# Nanobody edits against ribosomal protein eL31

The starting design is a 117-residue nanobody modelled against large ribosomal subunit protein eL31, which it meets with all three CDRs and part of its framework.

Starting design: EVQLVESGGGLVQPGGSLTLSCAASGFSISDYFLAWYRQAPGKKRELVAFIEDYGDTRYMDSVKGRFTISRDNAKNSVYLQMNSLRAEDTAVYYCAAFSDYSDRSSWGQGTLVTVSS

Target: MAPKKGEKKKGRSAINEVVTREYTINIHKRIHGISFKRRAPRALKEIRKFAVKEMGTPDVRIDTRLNKAVWAKGVRNVPYRMRVRLSRKRNEDEDSPNKLYTLVTYVPVTTYKGLQTVNVDEN

Numbering is sequential along each chain. Binder F33, L47, F50 and F98 gather around target P58, while binder D53, D100 and D103 form salt bridges with target K49, K45 and R48, respectively. All structures and binding effects here are a model's predictions, not measurements. Each mutant is compared with its parent, the best design so far.

## F98I

Binder F98, in CDR3, rests against target P58 and D59. Judged against the parent, F98I confers greatly diminished predicted binding. The mutant cannot be placed reliably, perhaps because isoleucine cannot replace the broad aromatic face.

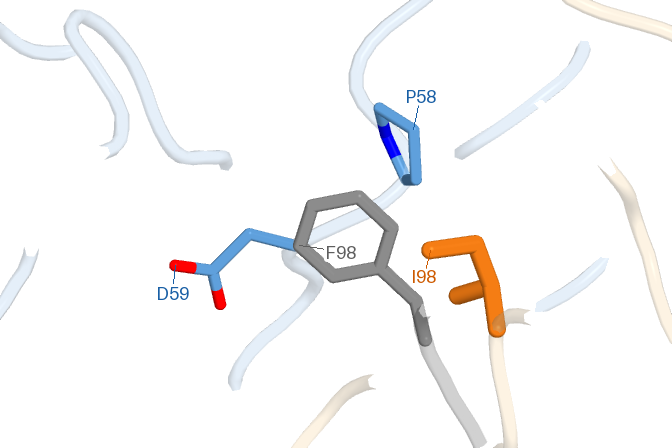
F98I beside target P58 and D59, with the old side chain gray, the new one orange and target residues blue. These views use one predicted model apiece and draw its polar contacts as dashes; the text follows the consensus of the predictions, so the two can differ.

## D103N

Binder D103, in CDR3, pairs with target R48 and lies against R61. Carrying D103N, the binder is expected to attach more firmly, and this mutant becomes the parent. Asparagine keeps the R61 contact and hydrogen-bonds to target R48 and the I62 backbone. Its amide can donate a hydrogen bond, unlike a carboxylate, which may outweigh losing the salt bridge and contacts from binder M60 and Y101.

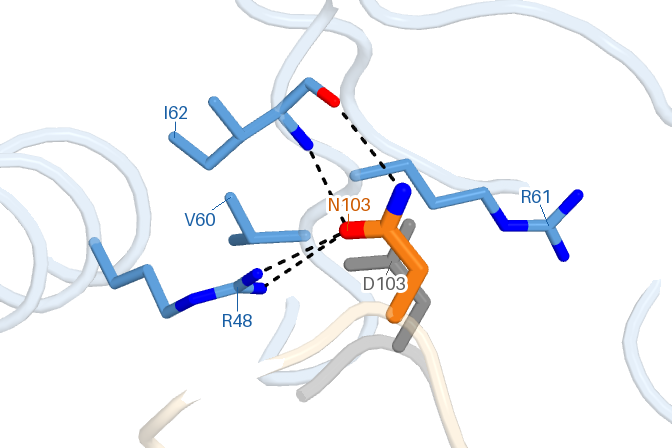
D103N with target R48, V60, R61 and I62.

## A35I

Binder A35, in CDR1, grazes target P58. Due to A35I, the modelled interaction is severely undermined. No dependable binding mode emerges, suggesting little room for a bulky side chain.

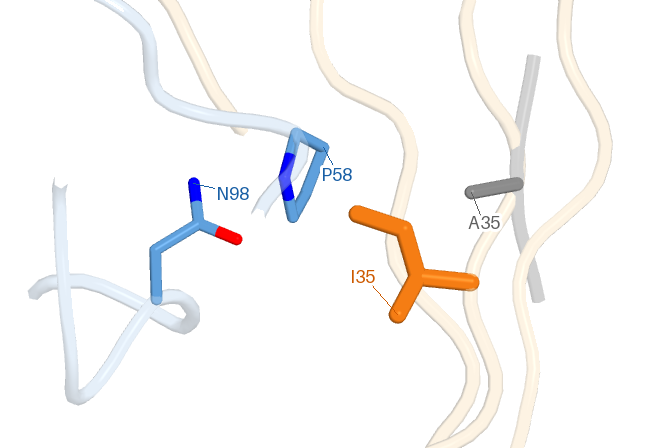
A35I with target P58 and N98.

## F50I

Binder F50, in CDR2, covers target V52 and P58. F50I, compared with the parent, is predicted to reduce affinity sharply. Placement becomes uncertain; a shorter, β-branched side chain may fail to span this nonpolar patch.

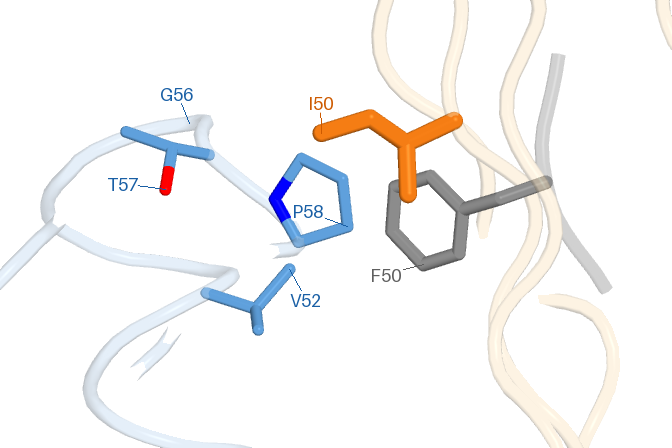
F50I with target V52, G56, T57 and P58.

## F50M

Methionine replaces the same binder ring over target V52 and P58. F50M keeps predicted affinity about unchanged, and the parent retains F50. Methionine reaches target V52, G56, T57 and P58, so nonpolar reach seems to matter more here than aromaticity.

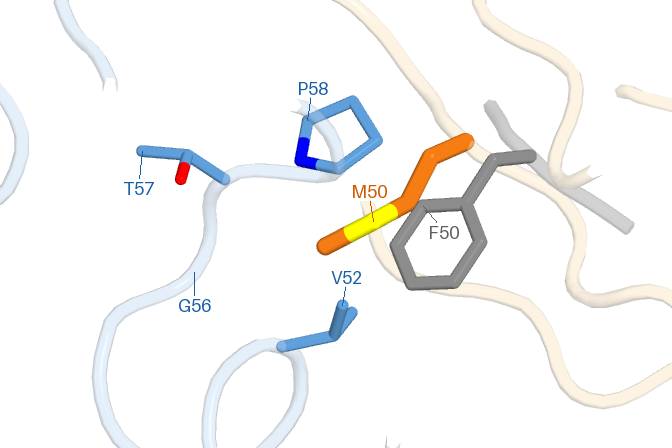
F50M with target V52, G56, T57 and P58.

## A35M

Binder A35, at the edge of target P58, becomes methionine. The predicted outcome is a loss of affinity. Methionine still only brushes P58, and the binder shifts: its Y37 gains contact with target G56 and P58, while its L47 and F50 leave P58 and its F98 leaves target D59. Extra bulk probably displaces these neighbours.

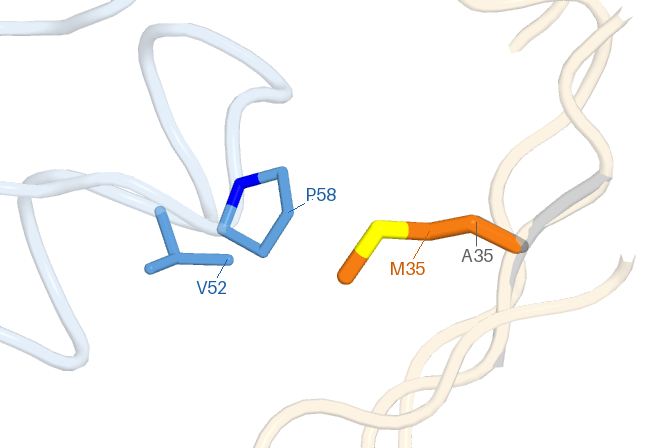
A35M with target V52 and P58, the parent overlaid on the new pose.

## R58E

Binder R58, in CDR2, leans on target K53. Judged against the parent, R58E confers much weaker predicted binding. The model finds no convincing arrangement. An acid might seem suited to a nearby lysine, and the contacts do not explain the loss.

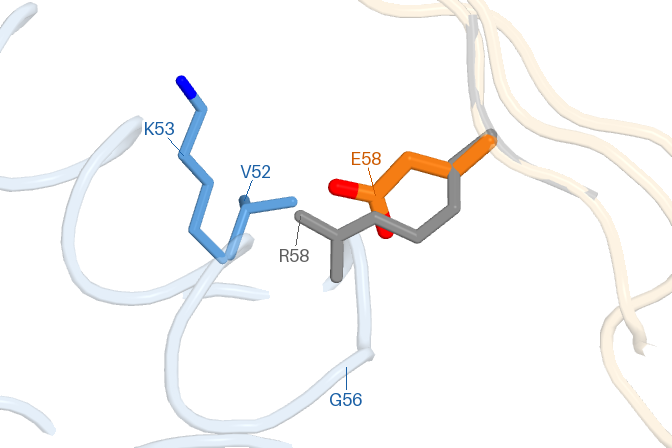
R58E overlaid on the parent's pose, with target V52, K53 and G56.

## N103Y

Binder N103 touches target R61 and hydrogen-bonds to R48 and the I62 backbone. Carrying N103Y, the binder is expected to attach less firmly. Tyrosine keeps only the I62 bond, and binder S102 loses its backbone bond to target R48. The ring seems too large for this polar network.

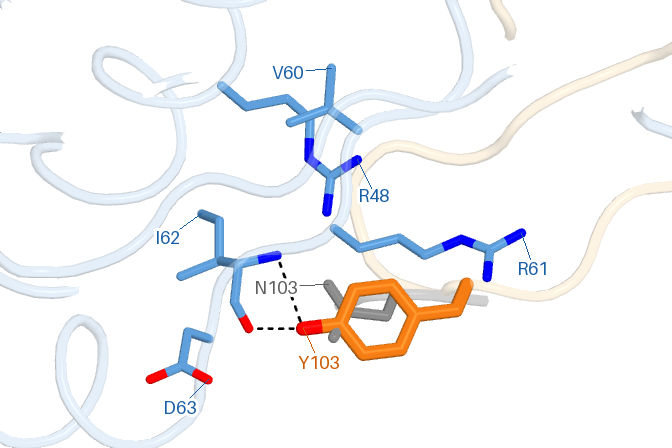
N103Y with target R48, R61, I62 and D63.

## Y54L and S102Q

Binder Y54, in CDR2, hydrogen-bonds to target K45, and the backbone of binder S102, in CDR3, bonds to target R48. With Y54L and S102Q, the modelled interaction is essentially undisturbed; neither is carried forward. Leucine makes no lasting contact, while glutamine keeps the backbone bond. Neither original side chain appears essential.

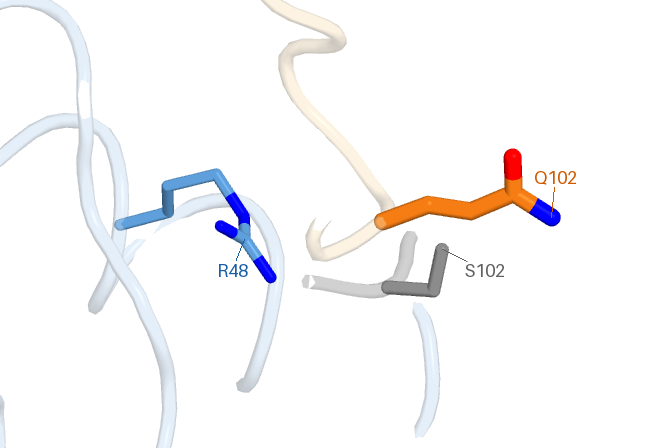
S102Q with target R48.

## Y54V and R58D

Binder Y54 and R58 contact target K45 and K53, respectively. Together, Y54V and R58D are predicted to reduce affinity greatly. The binder has no reliable placement. This echoes R58E, although the paired edits cannot be separated.

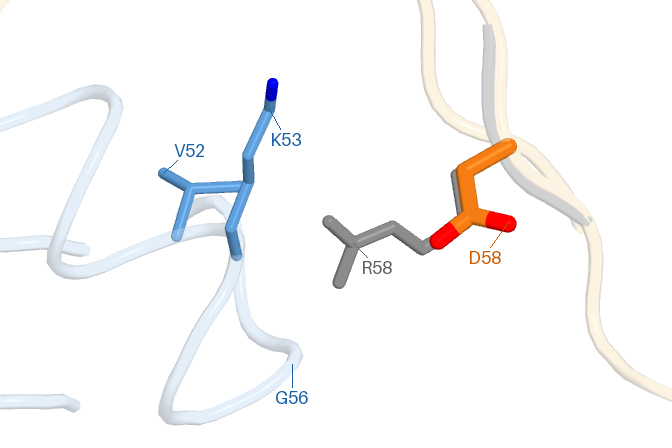
R58D overlaid on the parent's pose, with target V52, K53 and G56.

## E52Y

Binder E52, in CDR2, only skims target K49 and K53. E52Y leaves computed affinity about the same and is not kept. Tyrosine settles against target V52 and K53, but the added contact apparently brings no net benefit.

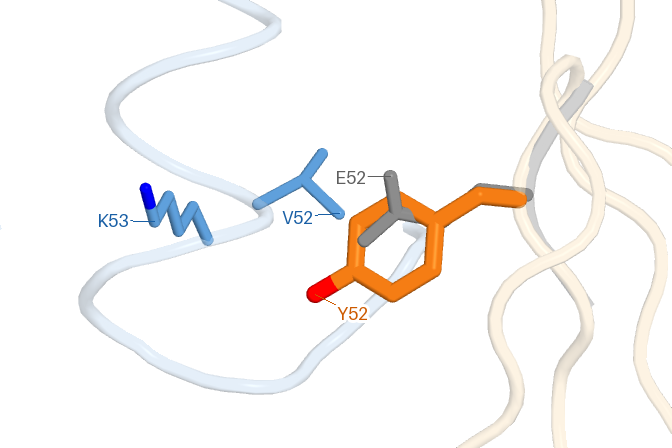
E52Y with target V52 and K53, the parent overlaid on the new pose.

## A35V

Valine replaces binder A35, which lightly touches target P58. The predicted outcome is a large loss of affinity, with no well-defined complex. All three larger residues fare worse than alanine, suggesting a tight space where β-branching is especially costly.

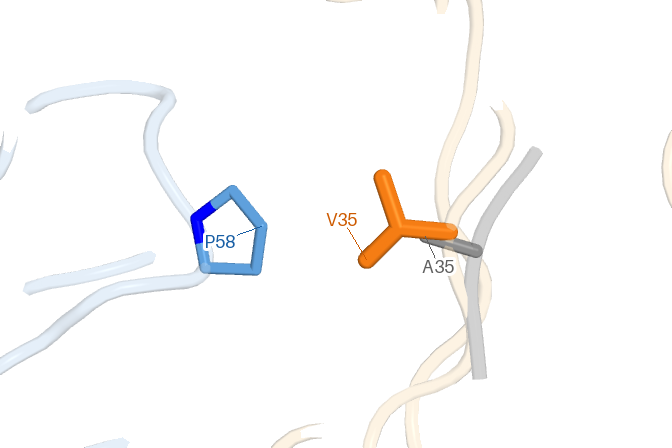
A35V with target P58.

## F33Y

Binder F33, in CDR1, sits against target V52 in the parent. F33Y confers improved predicted binding and joins D103N in the new parent. Tyrosine contacts both target V52 and P58, so the hydroxyl may help seat the ring across this patch.

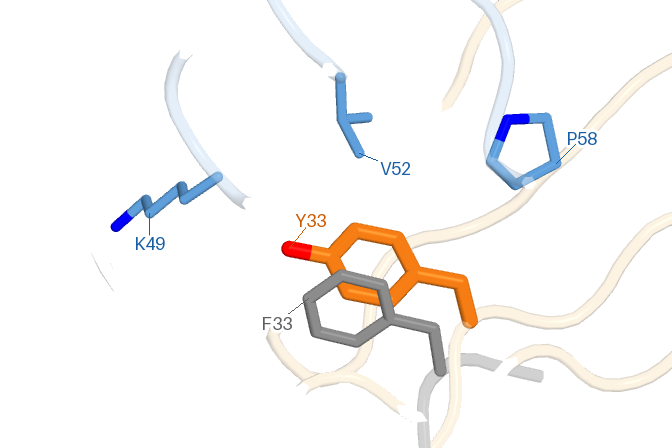
F33Y with target K49, V52 and P58.

## R58F

Binder R58 now hydrogen-bonds to the backbone of target K53 and touches G56. Carrying R58F, the binder is expected to attach far less firmly. Its position becomes unreliable. Acidic and aromatic replacements alike lack arginine's long, positively charged hydrogen-bond donor, which may be what matters.

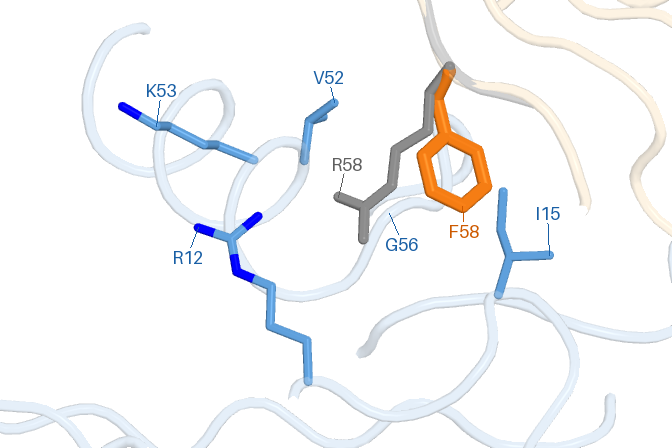
R58F overlaid on the parent's pose, with target R12, I15, V52, K53 and G56.

## E52L and Y54H

Binder E52 scarcely reaches target V52, and binder Y54 now has no consistent contact. Due to E52L and Y54H, the modelled interaction is reinforced, and both enter the parent. Leucine rests on target V52, histidine brushes target K49, and binder Y33 gains contact with target R48, though some framework contacts disappear. Better nonpolar packing is plausible, but neither edit can be credited alone.

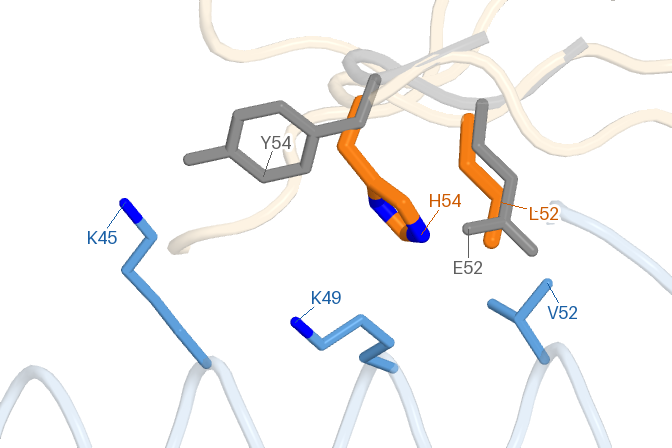
E52L and Y54H with target K45, K49 and V52.

## N103D

Binder N103, still engaging target R48, R61 and I62, reverts to aspartate. Compared with the parent, N103D is predicted to reduce affinity. Aspartate restores the R48 salt bridge and keeps both other contacts, so the I62 bond alone cannot explain asparagine's advantage. Changes elsewhere may contribute: binder Y33 leaves target R48, and binder R58 approaches the like-charged target R12.

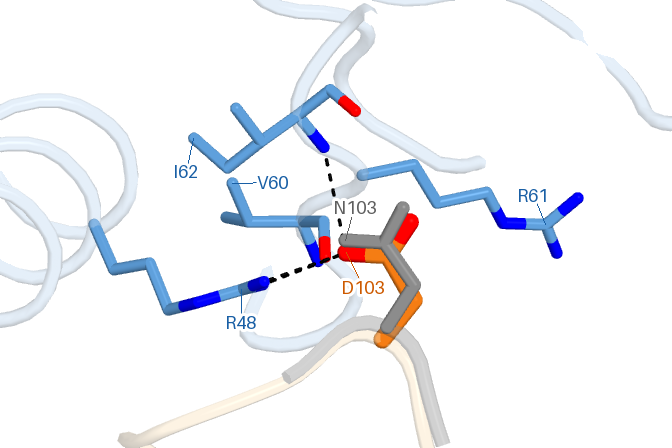
N103D with target R48, V60, R61 and I62.

## F98Q

Binder F98 still lies over target P58 and D59. F98Q lowers predicted affinity steeply, leaving no trustworthy arrangement. Together with F98I, this suggests that the site favors a large, flat, nonpolar side chain.

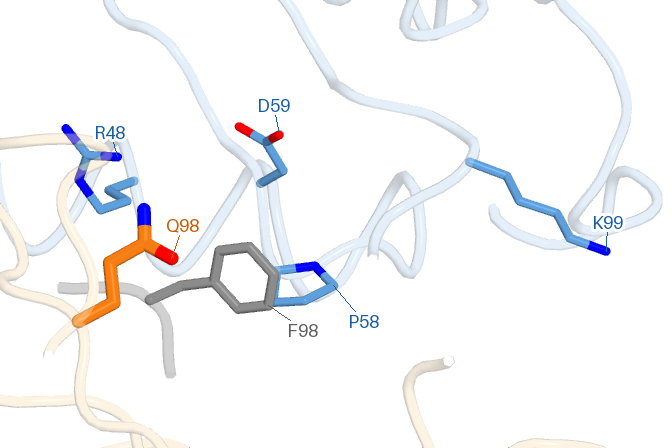
F98Q with target R48, P58, D59 and K99.

## D100V

Binder D100, in CDR3, lies against target K45 and forms a salt bridge with it, while its backbone bonds to target R48. The predicted outcome of D100V is a gain of affinity, and the edit is kept. Valine preserves the K45 packing and the backbone bond. Binder D53 now pairs with K45, and binder Y101 reaches target P41, though binder R58 leaves target G56. Valine probably suits the lysine's hydrocarbon stem while D53 balances its charge.

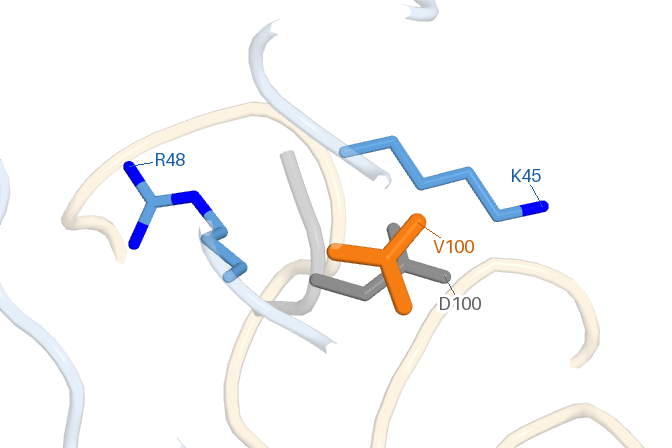
D100V with target K45 and R48.

## F33Y, E52L, Y54H, D100V and D103N combined

The best design carries these five edits. Its predicted binding is far better than the start's, and its interface is modelled with confidence.

Final design: EVQLVESGGGLVQPGGSLTLSCAASGFSISDYYLAWYRQAPGKKRELVAFILDHGDTRYMDSVKGRFTISRDNAKNSVYLQMNSLRAEDTAVYYCAAFSVYSNRSSWGQGTLVTVSS

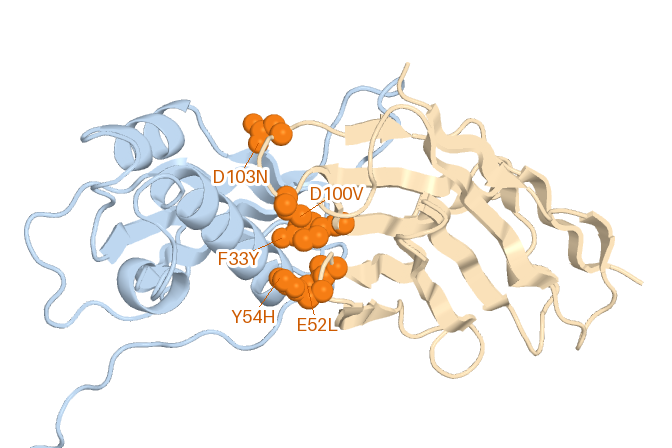
The final complex, with the target pale blue, the binder pale orange and side chains that differ from the start as orange spheres.

## What this target wants

The predictions favor nonpolar cover over target V52 and P58. On the binder, that means phenylalanine at 98, tyrosine at 33, and phenylalanine or methionine at 50, supported by L47. Binder L52 and H54 are favored as a pair.

Near target K45 and R48, a salt bridge is not always the best partner. The predictions prefer valine at binder 100 and asparagine at 103 over aspartate, with the CDR3 backbone holding R48 and binder D53 pairing with K45.

They also favor a small alanine at binder 35 and arginine at 58, although the final contacts do not explain the latter. The changes to avoid on the binder are added bulk at 35, isoleucine at 50, loss of the ring at 98, acids or phenylalanine at 58, and tyrosine at 103.